A tryptophan near the start of the chain marks one end of our site on the minor tail protein. Nearby runs a strand with its backbone open to pairing, flanked by valines and leucines.

Here is the target: MAAGTWTLPAAARKMLLDGTFDLDSDTFKVALVTSSSNIGSSSTTWSGVTGEVANGNGYTTGGVSVTLTLTGTTSVAVSFATNPVWTASGSGITARTAVLYETSGNVLAYVLLDSTPADVSVSSGNTLTIDSDGTPSPIFTLA

And here is the starting minibinder, 69 residues long: SDYDDMEYEYSDPKRGGYQIWYVRTPSGKEYIFVRAVYDADPDKPYTEEEREEMRRRIRAEIERREAAA

Modelled complex:
């Protein structure tokens, strides 16, 4: 089993170029979705994404707030300032994909947690961290 | 400085940027780190030095979280 790679849906690529995203000042969240989600390369808005993990058991609808940092000059990396973390409780958390979106509604990127593909299950008392804080791995780069 | 007192399990150690780390502490708590990258090359694995650095950072982060609890 292995983690997936972050994918920028087609619409996000355009939005990076036309000024819709302001990566180091917009408000972002990372949400978790199940295997039944429609998330994919054609996704545009968070509201159009189905299959979010149910509220409860350590997961809150809408996910976890994150701040993005930009580093580098010749190759610019986009990373989490602080990696998103969930601490599971009750029946635990089971997820397939993480979705990075701005709170104004646009999806920036998504990633399979386990690229087999398989669900990742986090039992009560345990944590899930998505580690793309730039040491060593960013979310993505522009070179 | 000390011997590793945590149990580390991760996906295929030969794959670079495509690792899921399952880390169990002596108290039995499990931390799952999904290391995801945009442009990882699965044929360019991390070196042993890079993996050791990652293990150190994961350990430090777990210790930080447990100290804050």
């Amino acid at each position: 089993m292995a983690a997936g790679t972050w994918t920028l849906p087609a619409a996000a690529r355009k939005m990076l170029l036309d000024g819709t995203f302001d990566l180091d000042s917009d408000t972002f969240k990372v949400a978790l979705v199940t295997s039944s989600s429609n998330i994919g390369s054609s996704s545009t808005t968070w509201s159009g994404v189905t299959g979010e993990v149910a509220n409860g058991n350590g997961y809150t609808t809408g996910g976890v707030s994150v701040t993005l940092t930009l580093t580098g000059t010749t190759s610019v990396a986009v990373s989490f300032a602080t990696n998103p973390v969930w601490t599971a409780s009750g029946s635990g958390i089971t997820a397939r994909t993480a979705v990075l979106y701005e709170t104004s509604g646009n999806v920036l990127a998504y990633v399979l947690l386990d690229s087999t593909p398989a669900d990742v299950s986090v039992s009560s008392g345990n944590t899930l961290t998505i580690d793309s804080d730039g040491t060593p791995s960013p979310i993505f780069t522009l070179a | 400085s000390d011997y590793d007192d945590m149990e580390y399990e991760y996906s295929d150690p030969k794959r670079g940027g495509y690792q899921i780390w399952y880390v169990r502490t002596p108290s039995g708590k499990e931390y799952i780190f999904v290391r995801a990258v945009y442009d990882a090359d699965p044929d360019k694995p991390y070196t042993e030095e890079e993996r050791e650095e990652m293990r150190r950072r994961i350990r430090a982060e777990i210790e930080r979280r447990e100290a804050a609890a």

Every structure we discuss, and every verdict on whether an edit helps, harms or preserves binding, is computed rather than measured.

The binder's third strand pairs with the target's open strand, making backbone hydrogen bonds from Glu30, Ile32 and Val34 to target Thr127, Thr129 and Asp131. Further along, binder Ala36 and Tyr38 meet that tryptophan, Trp6. The binder's second strand lies against the target's N-terminus, and its helix reaches the target with Arg57 and Arg65. This design is our first running best, and it stays until a variant outranks it.

Following Y18V, how does the binder compare with the running best? It is predicted to bind worse. Tyr18, on the second strand, rests against target Gly4 and Thr5. Valine may be too short to cover them in the same way, though the variant cannot be placed with confidence.

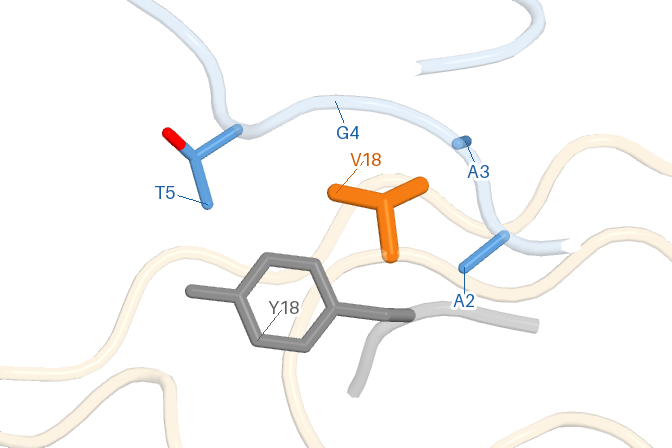
Y18V beside target Ala2 to Thr5, with the old side chain gray, the new one orange and the target's residues blue. Here and below, any dashes link polar atoms that lie close in one sampled model; a bond that most other predictions lack is treated as absent in the text.

Good or bad for binding: Y22N + F33P? Very bad, by prediction. Second-strand Tyr22 touches target Met1, while Phe33 lies over target Thr129 in the middle of the pairing strand. Proline lacks an amide hydrogen and could distort that strand, but we cannot separate its effect from the loss of the tyrosine ring.

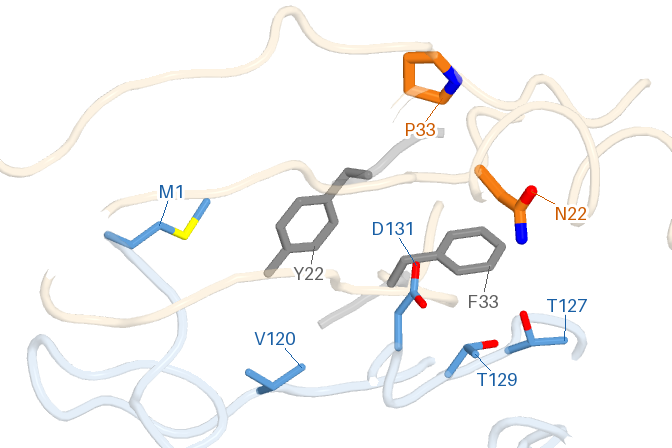
Y22N + F33P laid onto the earlier pose, with target Met1, Thr127, Thr129 and Asp131.

May I ask whether I20H + K29Y + I32L is bad news? Yes, computed binding is far worse. Second-strand Ile20 contacts target Met1 to Ala3 and Asp114. On the third strand, Lys29 only grazes target Gly125 to Thr127, whereas Ile32 nestles against Val120 and Leu128. Losing two beta-branched residues, which suit strands, may upset both sheet and packing, but no reliable pose confirms it.

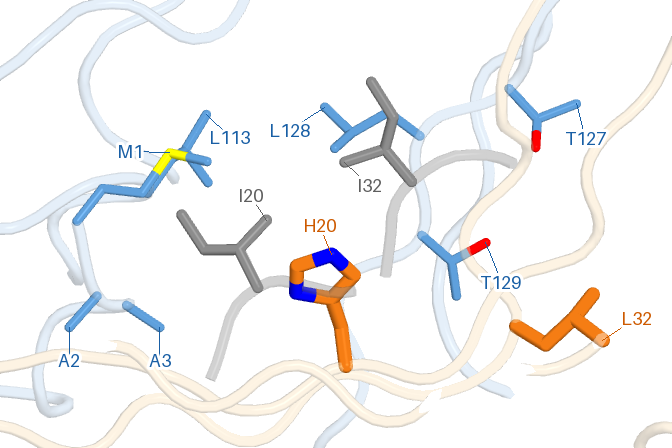
I20H + I32L overlaid on the earlier pose, near target Met1 to Ala3 and Leu128.

Where does Y22F + V34W leave us against the running best? Far behind in predicted binding. Binder position 22, beside target Met1, loses only a hydroxyl. Val34 sits against target Leu113 within the paired stretch, where a bulky indole could pry the backbones apart. That makes tryptophan the likelier culprit, although this trial does not isolate it.

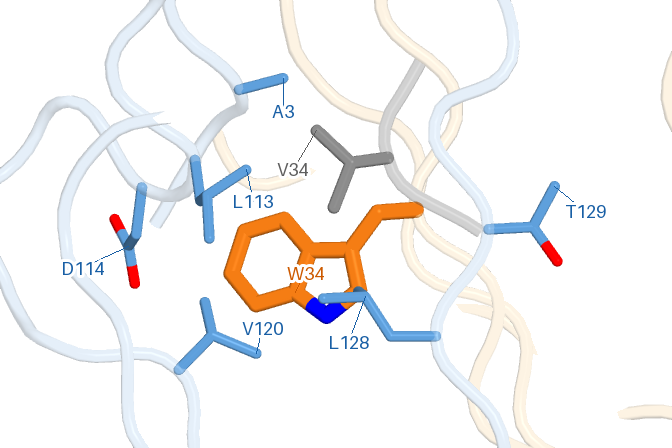
V34W superimposed on the earlier pose, among target Leu113, Val120 and Leu128.

Is V34Y + R65Q good or bad for binding? Bad, the prediction says. Another large ring replaces the valine facing target Leu113, and the helix gives up an arginine that touches target Val85 and hydrogen-bonds to Thr129. Crowding at position 34 is again plausible, but the new contacts are uncertain and either edit could contribute.

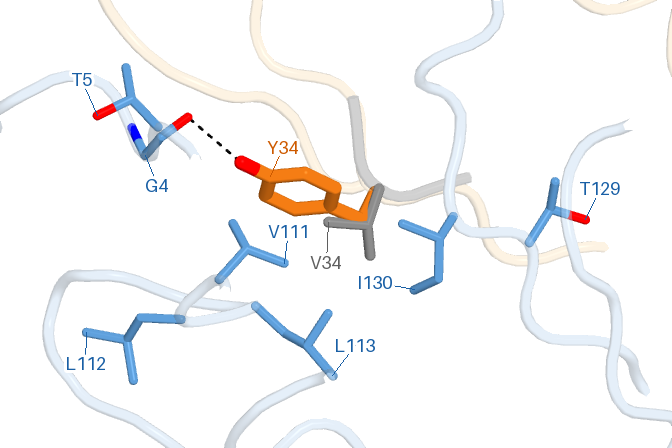
V34Y with target Val111, Leu113, Thr129 and Ile130.

Would you call E30R bad news? Yes, binding is expected to weaken. Binder Glu30 holds one end of the pairing, lying against target Asn126 and making backbone hydrogen bonds with Asn126 and Thr127. Arginine could in principle keep those bonds, so its length or reversed charge may be responsible. There is no dependable pose to tell us.

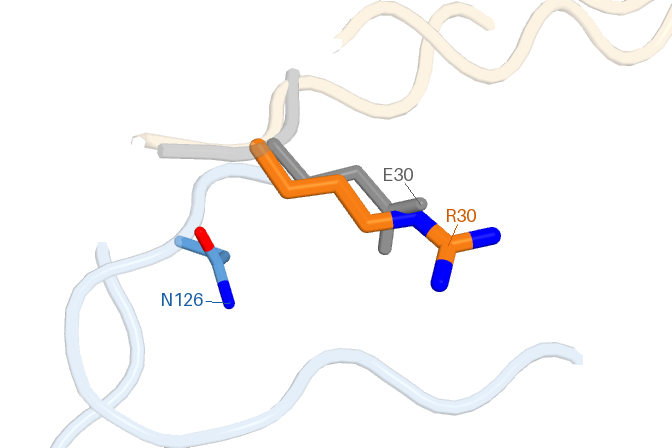
E30R next to target Asn126.

How does the binder compare after E30H instead? It is again predicted to bind worse, and its placement is unsure. A mostly neutral ring thus also falls short beside target Asn126, so positive charge alone is an unlikely explanation. Glutamate seems preferred, for reasons its contacts do not reveal.

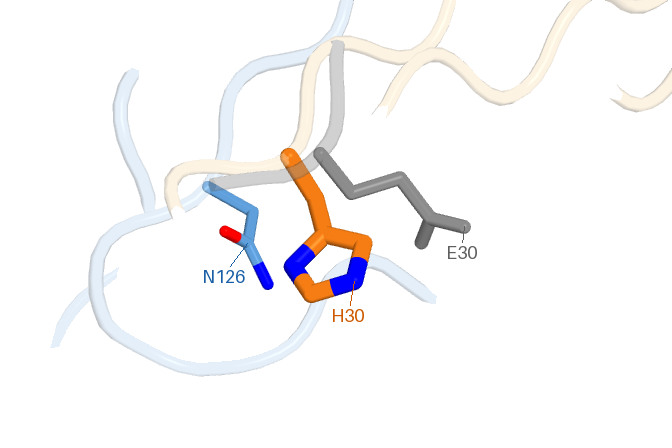
E30H next to target Asn126.

Help or harm: A36N + Y38I + R57M? Help, as computed, and all three edits enter the running best. At the end of the third strand, Asn36 stays against target Trp6, loses Val111 and trades a backbone hydrogen bond to Ser132 for one to Ser137. In the following loop, Tyr38 touches target Trp6, Leu8 and Phe140 and pairs with Ile139; Ile38 instead meets Pro138 and bonds through backbone to Ser137. On the helix, Met57 keeps arginine's packing against target Thr135 without the hydrogen bond. Binder Val34 also gains target Ile130, while Val37 leaves Ser137. This end of the binder appears to reseat itself, and no single edit can claim the credit.

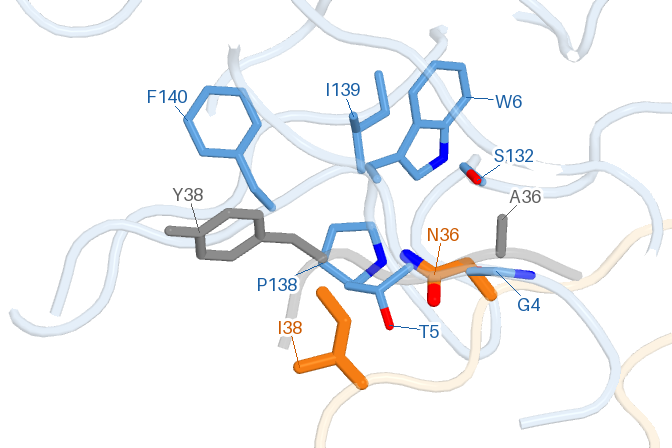
A36N + Y38I among target Trp6, Ser132, Pro138 and Phe140.

Tell me, is N36P bad news for binding? No, it is predicted to be good news, and Pro36 is carried forward. Asparagine's backbone bond to target Ser137 goes, as does the contact between binder Val34 and target Ile130, but proline touches target Val111 as well as Trp6. A compact nonpolar ring probably suits this hydrophobic pair, and its rigidity may be welcome where the strand ends.

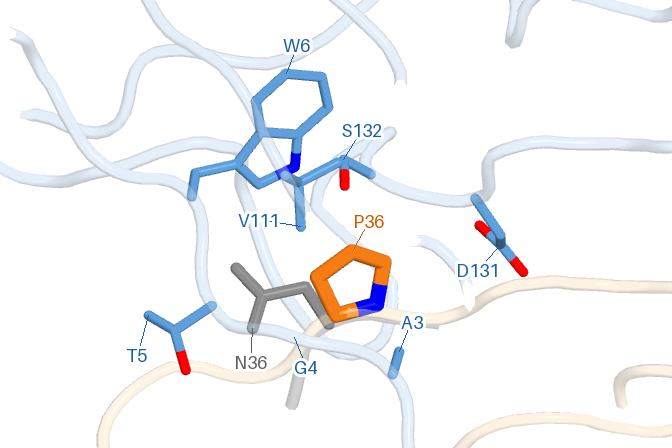
N36P with target Trp6, Val111 and Ser132.

Following Y18V + I38Y, how does binding compare? It is modelled as about the same, so neither edit is kept. Binder Tyr18 by now has no stable contact, whereas Val18 reaches target Thr5 and Ser115. Tyr38 retains target Ser137 and Pro138, gives up Phe140, touches Gly4 and hydrogen-bonds to Thr141. Binder Ile20 loses target Ala2 and Ala3, so gains and losses may cancel.

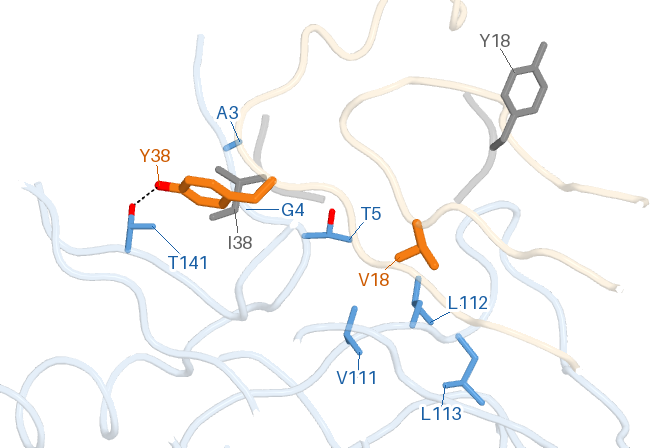
Y18V + I38Y with target Gly4, Thr5, Leu113 and Thr141.

Good or bad: P36E? Very bad for predicted binding, with no trustworthy pose. The binder's proline ring lies against target Trp6 and Val111. Glutamate would bring a longer, charged side chain to that nonpolar surface, where shedding its water is presumably costly.

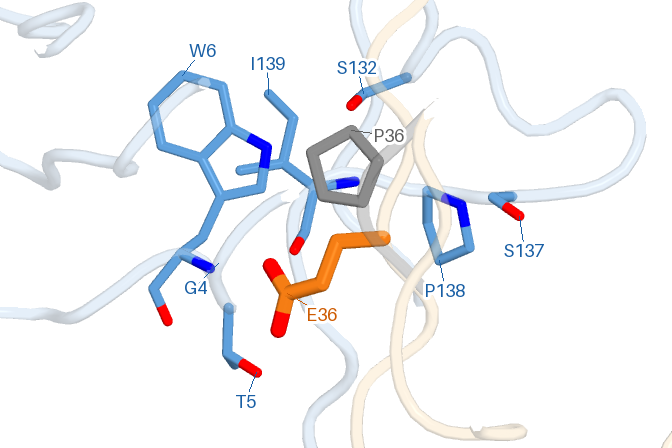
P36E near target Trp6, Ser132 and Ser137.

Might Y18V + R65Q be bad news? No, computed binding improves, and both edits join the running best. Val18 merely brushes the target around Thr5 and Leu113, where the tyrosine has no steady hold. Gln65 keeps the hydrogen bond to target Thr129 and shifts its packing from that residue to Val85. Meanwhile binder Ile20 loses target Ala2 and Ala3, and binder Glu61 approaches the like-charged Asp133 of the target. These contacts do not clearly explain the gain. Both edits have appeared in losing trials, which suggests that their surroundings matter.

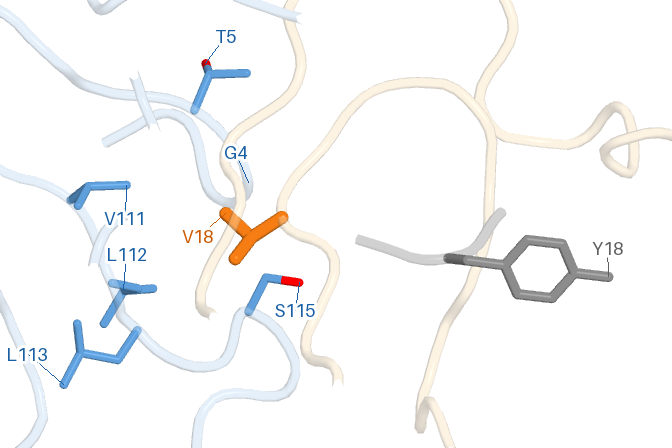
Y18V, with the old binder laid onto the new pose, near target Thr5, Leu113 and Ser115.

How does the binder stand after K29R + V34F + E61F? Its predicted binding is far worse. Binder Lys29 hardly meets the target, and replacing helix residue Glu61 removes a possible repulsion from target Asp133. But an aromatic ring once more displaces the valine at target Leu113. Crowding fits all three such trials, though each includes other edits and none gives a secure pose.

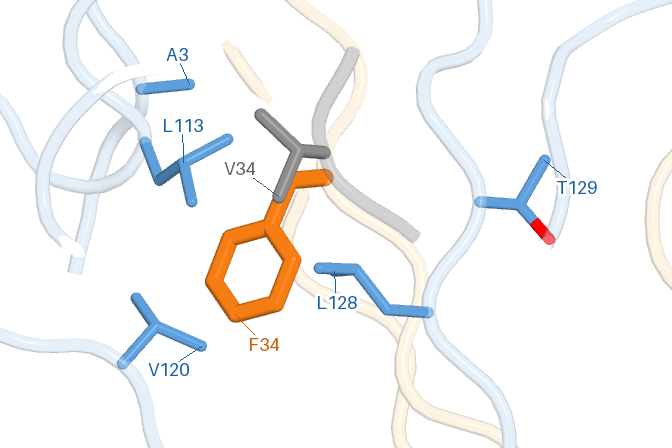
V34F among target Leu113, Val120 and Leu128.

Is F33L good or bad for binding? Neither, by prediction, so Phe33 stays. Leucine covers target Thr129 as phenylalanine does, and binder Met57 picks up target Pro136. This position in the pairing strand apparently does not need an aromatic ring.

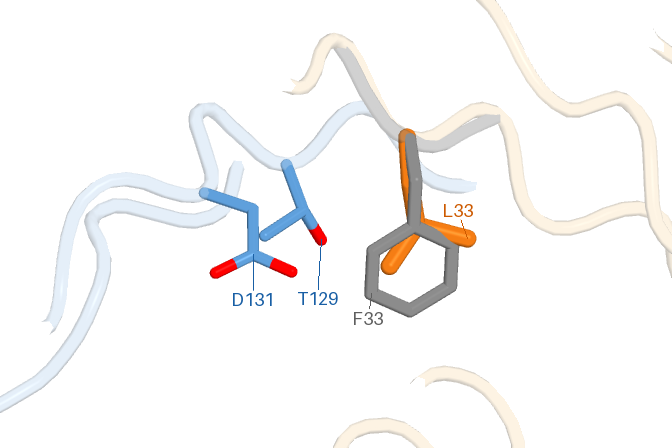
F33L beside target Thr129 and Asp131.

May I ask whether P36S + E61Y is bad news? Yes, expected binding drops steeply. Small, polar serine would cover target Trp6 and Val111 less well than proline, while tyrosine adds bulk to the helix near target Asp133. With the variant's position unresolved, either could be responsible.

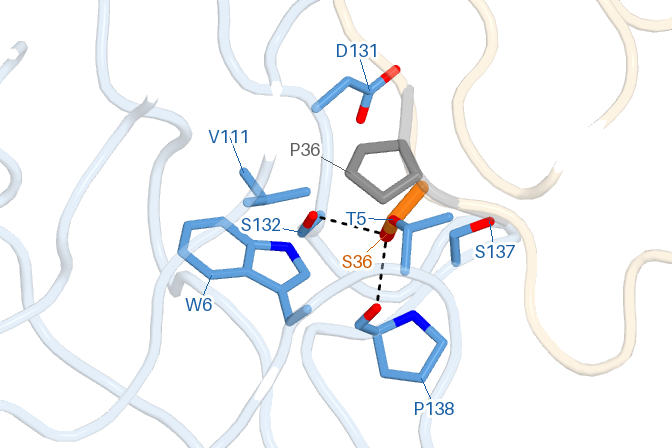
P36S with target Trp6, Val111 and Ser137.

Following V18A + F33V + E61D, how does the binder compare? It is computed to bind worse. Ala18 only skims target Ala2 and Ala3, and Val33 still touches Thr129. Asp61, however, sits near both Asp131 and Asp133 of the target, where glutamate is near only the latter. Binder Met57 loses target Thr135, although Ser11 and Ile20 regain N-terminal contacts. Added repulsion is one reasonable reading, and thinner packing is another.

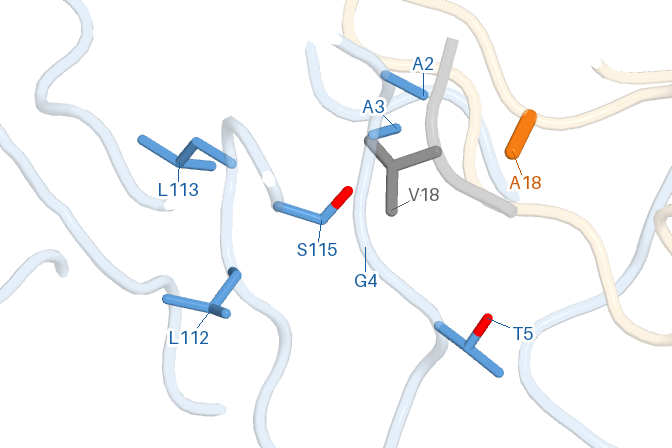
V18A near target Ala2, Ala3, Thr5 and Ser115.

Good or bad for binding: Y31S? Bad, according to the prediction. Third-strand Tyr31 lies across target Thr127, and serine replaces that packing with a hydrogen bond, while binder Phe33 gains target Asp131. A bond that must compete with water probably cannot repay the loss of a broad ring that also favors strand structure.

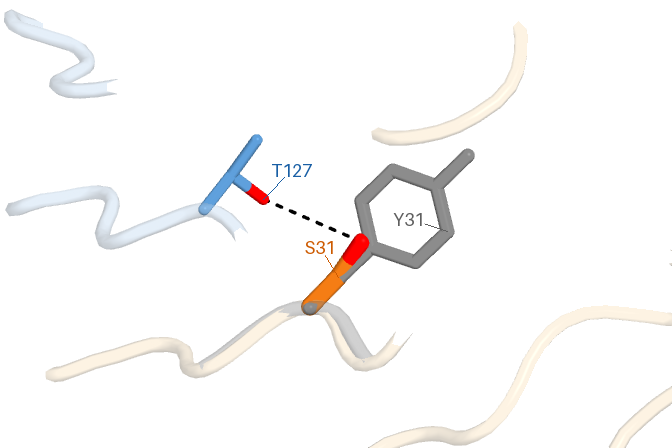
Y31S beside target Thr127.

The overall best is therefore the design from the twelfth trial, carrying Y18V + A36P + Y38I + R57M + R65Q. It is predicted to bind far better than the start, and its interface is modelled with confidence.

Its sequence is: SDYDDMEYEYSDPKRGGVQIWYVRTPSGKEYIFVRPVIDADPDKPYTEEEREEMRRMIRAEIERQEAAA

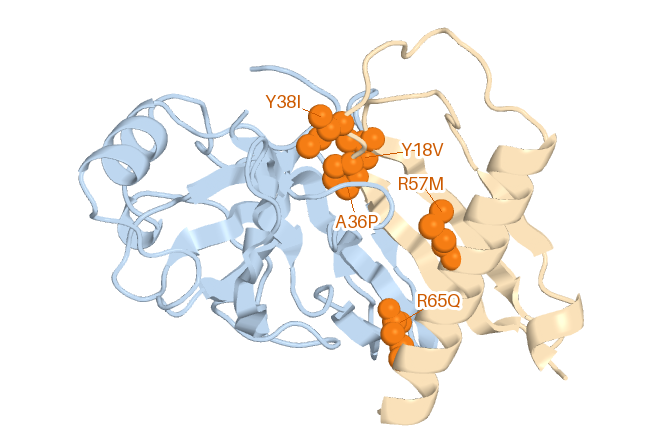
The whole final complex, with the target pale blue, the binder pale orange and side chains that differ from the start as orange spheres.

So what does this target want from a binder? The predictions favor a strand that pairs with target Thr127 to Asp131 through binder positions 30, 32 and 34. They favor glutamate over arginine or histidine at 30, and tyrosine over serine at 31. Isoleucine at 32 covers target Val120, Val122 and Leu128, either phenylalanine or leucine serves at 33, and compact valine at 34 fits against target Leu113. Binder Arg35, never varied, adds a salt bridge to target Asp131.

Where the strand ends, the predictions favor proline at 36 against target Trp6 and Val111. Around that core, the best design sets Ile20 on target Asp114, Ile38 on Pro138 and Phe140, Met57 on Thr135, and Gln65 on Val85 and Thr129, though none of these is tested alone.

The predictions argue against glutamate at 36 and, less directly because the edits come in groups, against serine there, proline at 33, aromatic rings at 34, and a carboxylate close to both Asp131 and Asp133 of the target.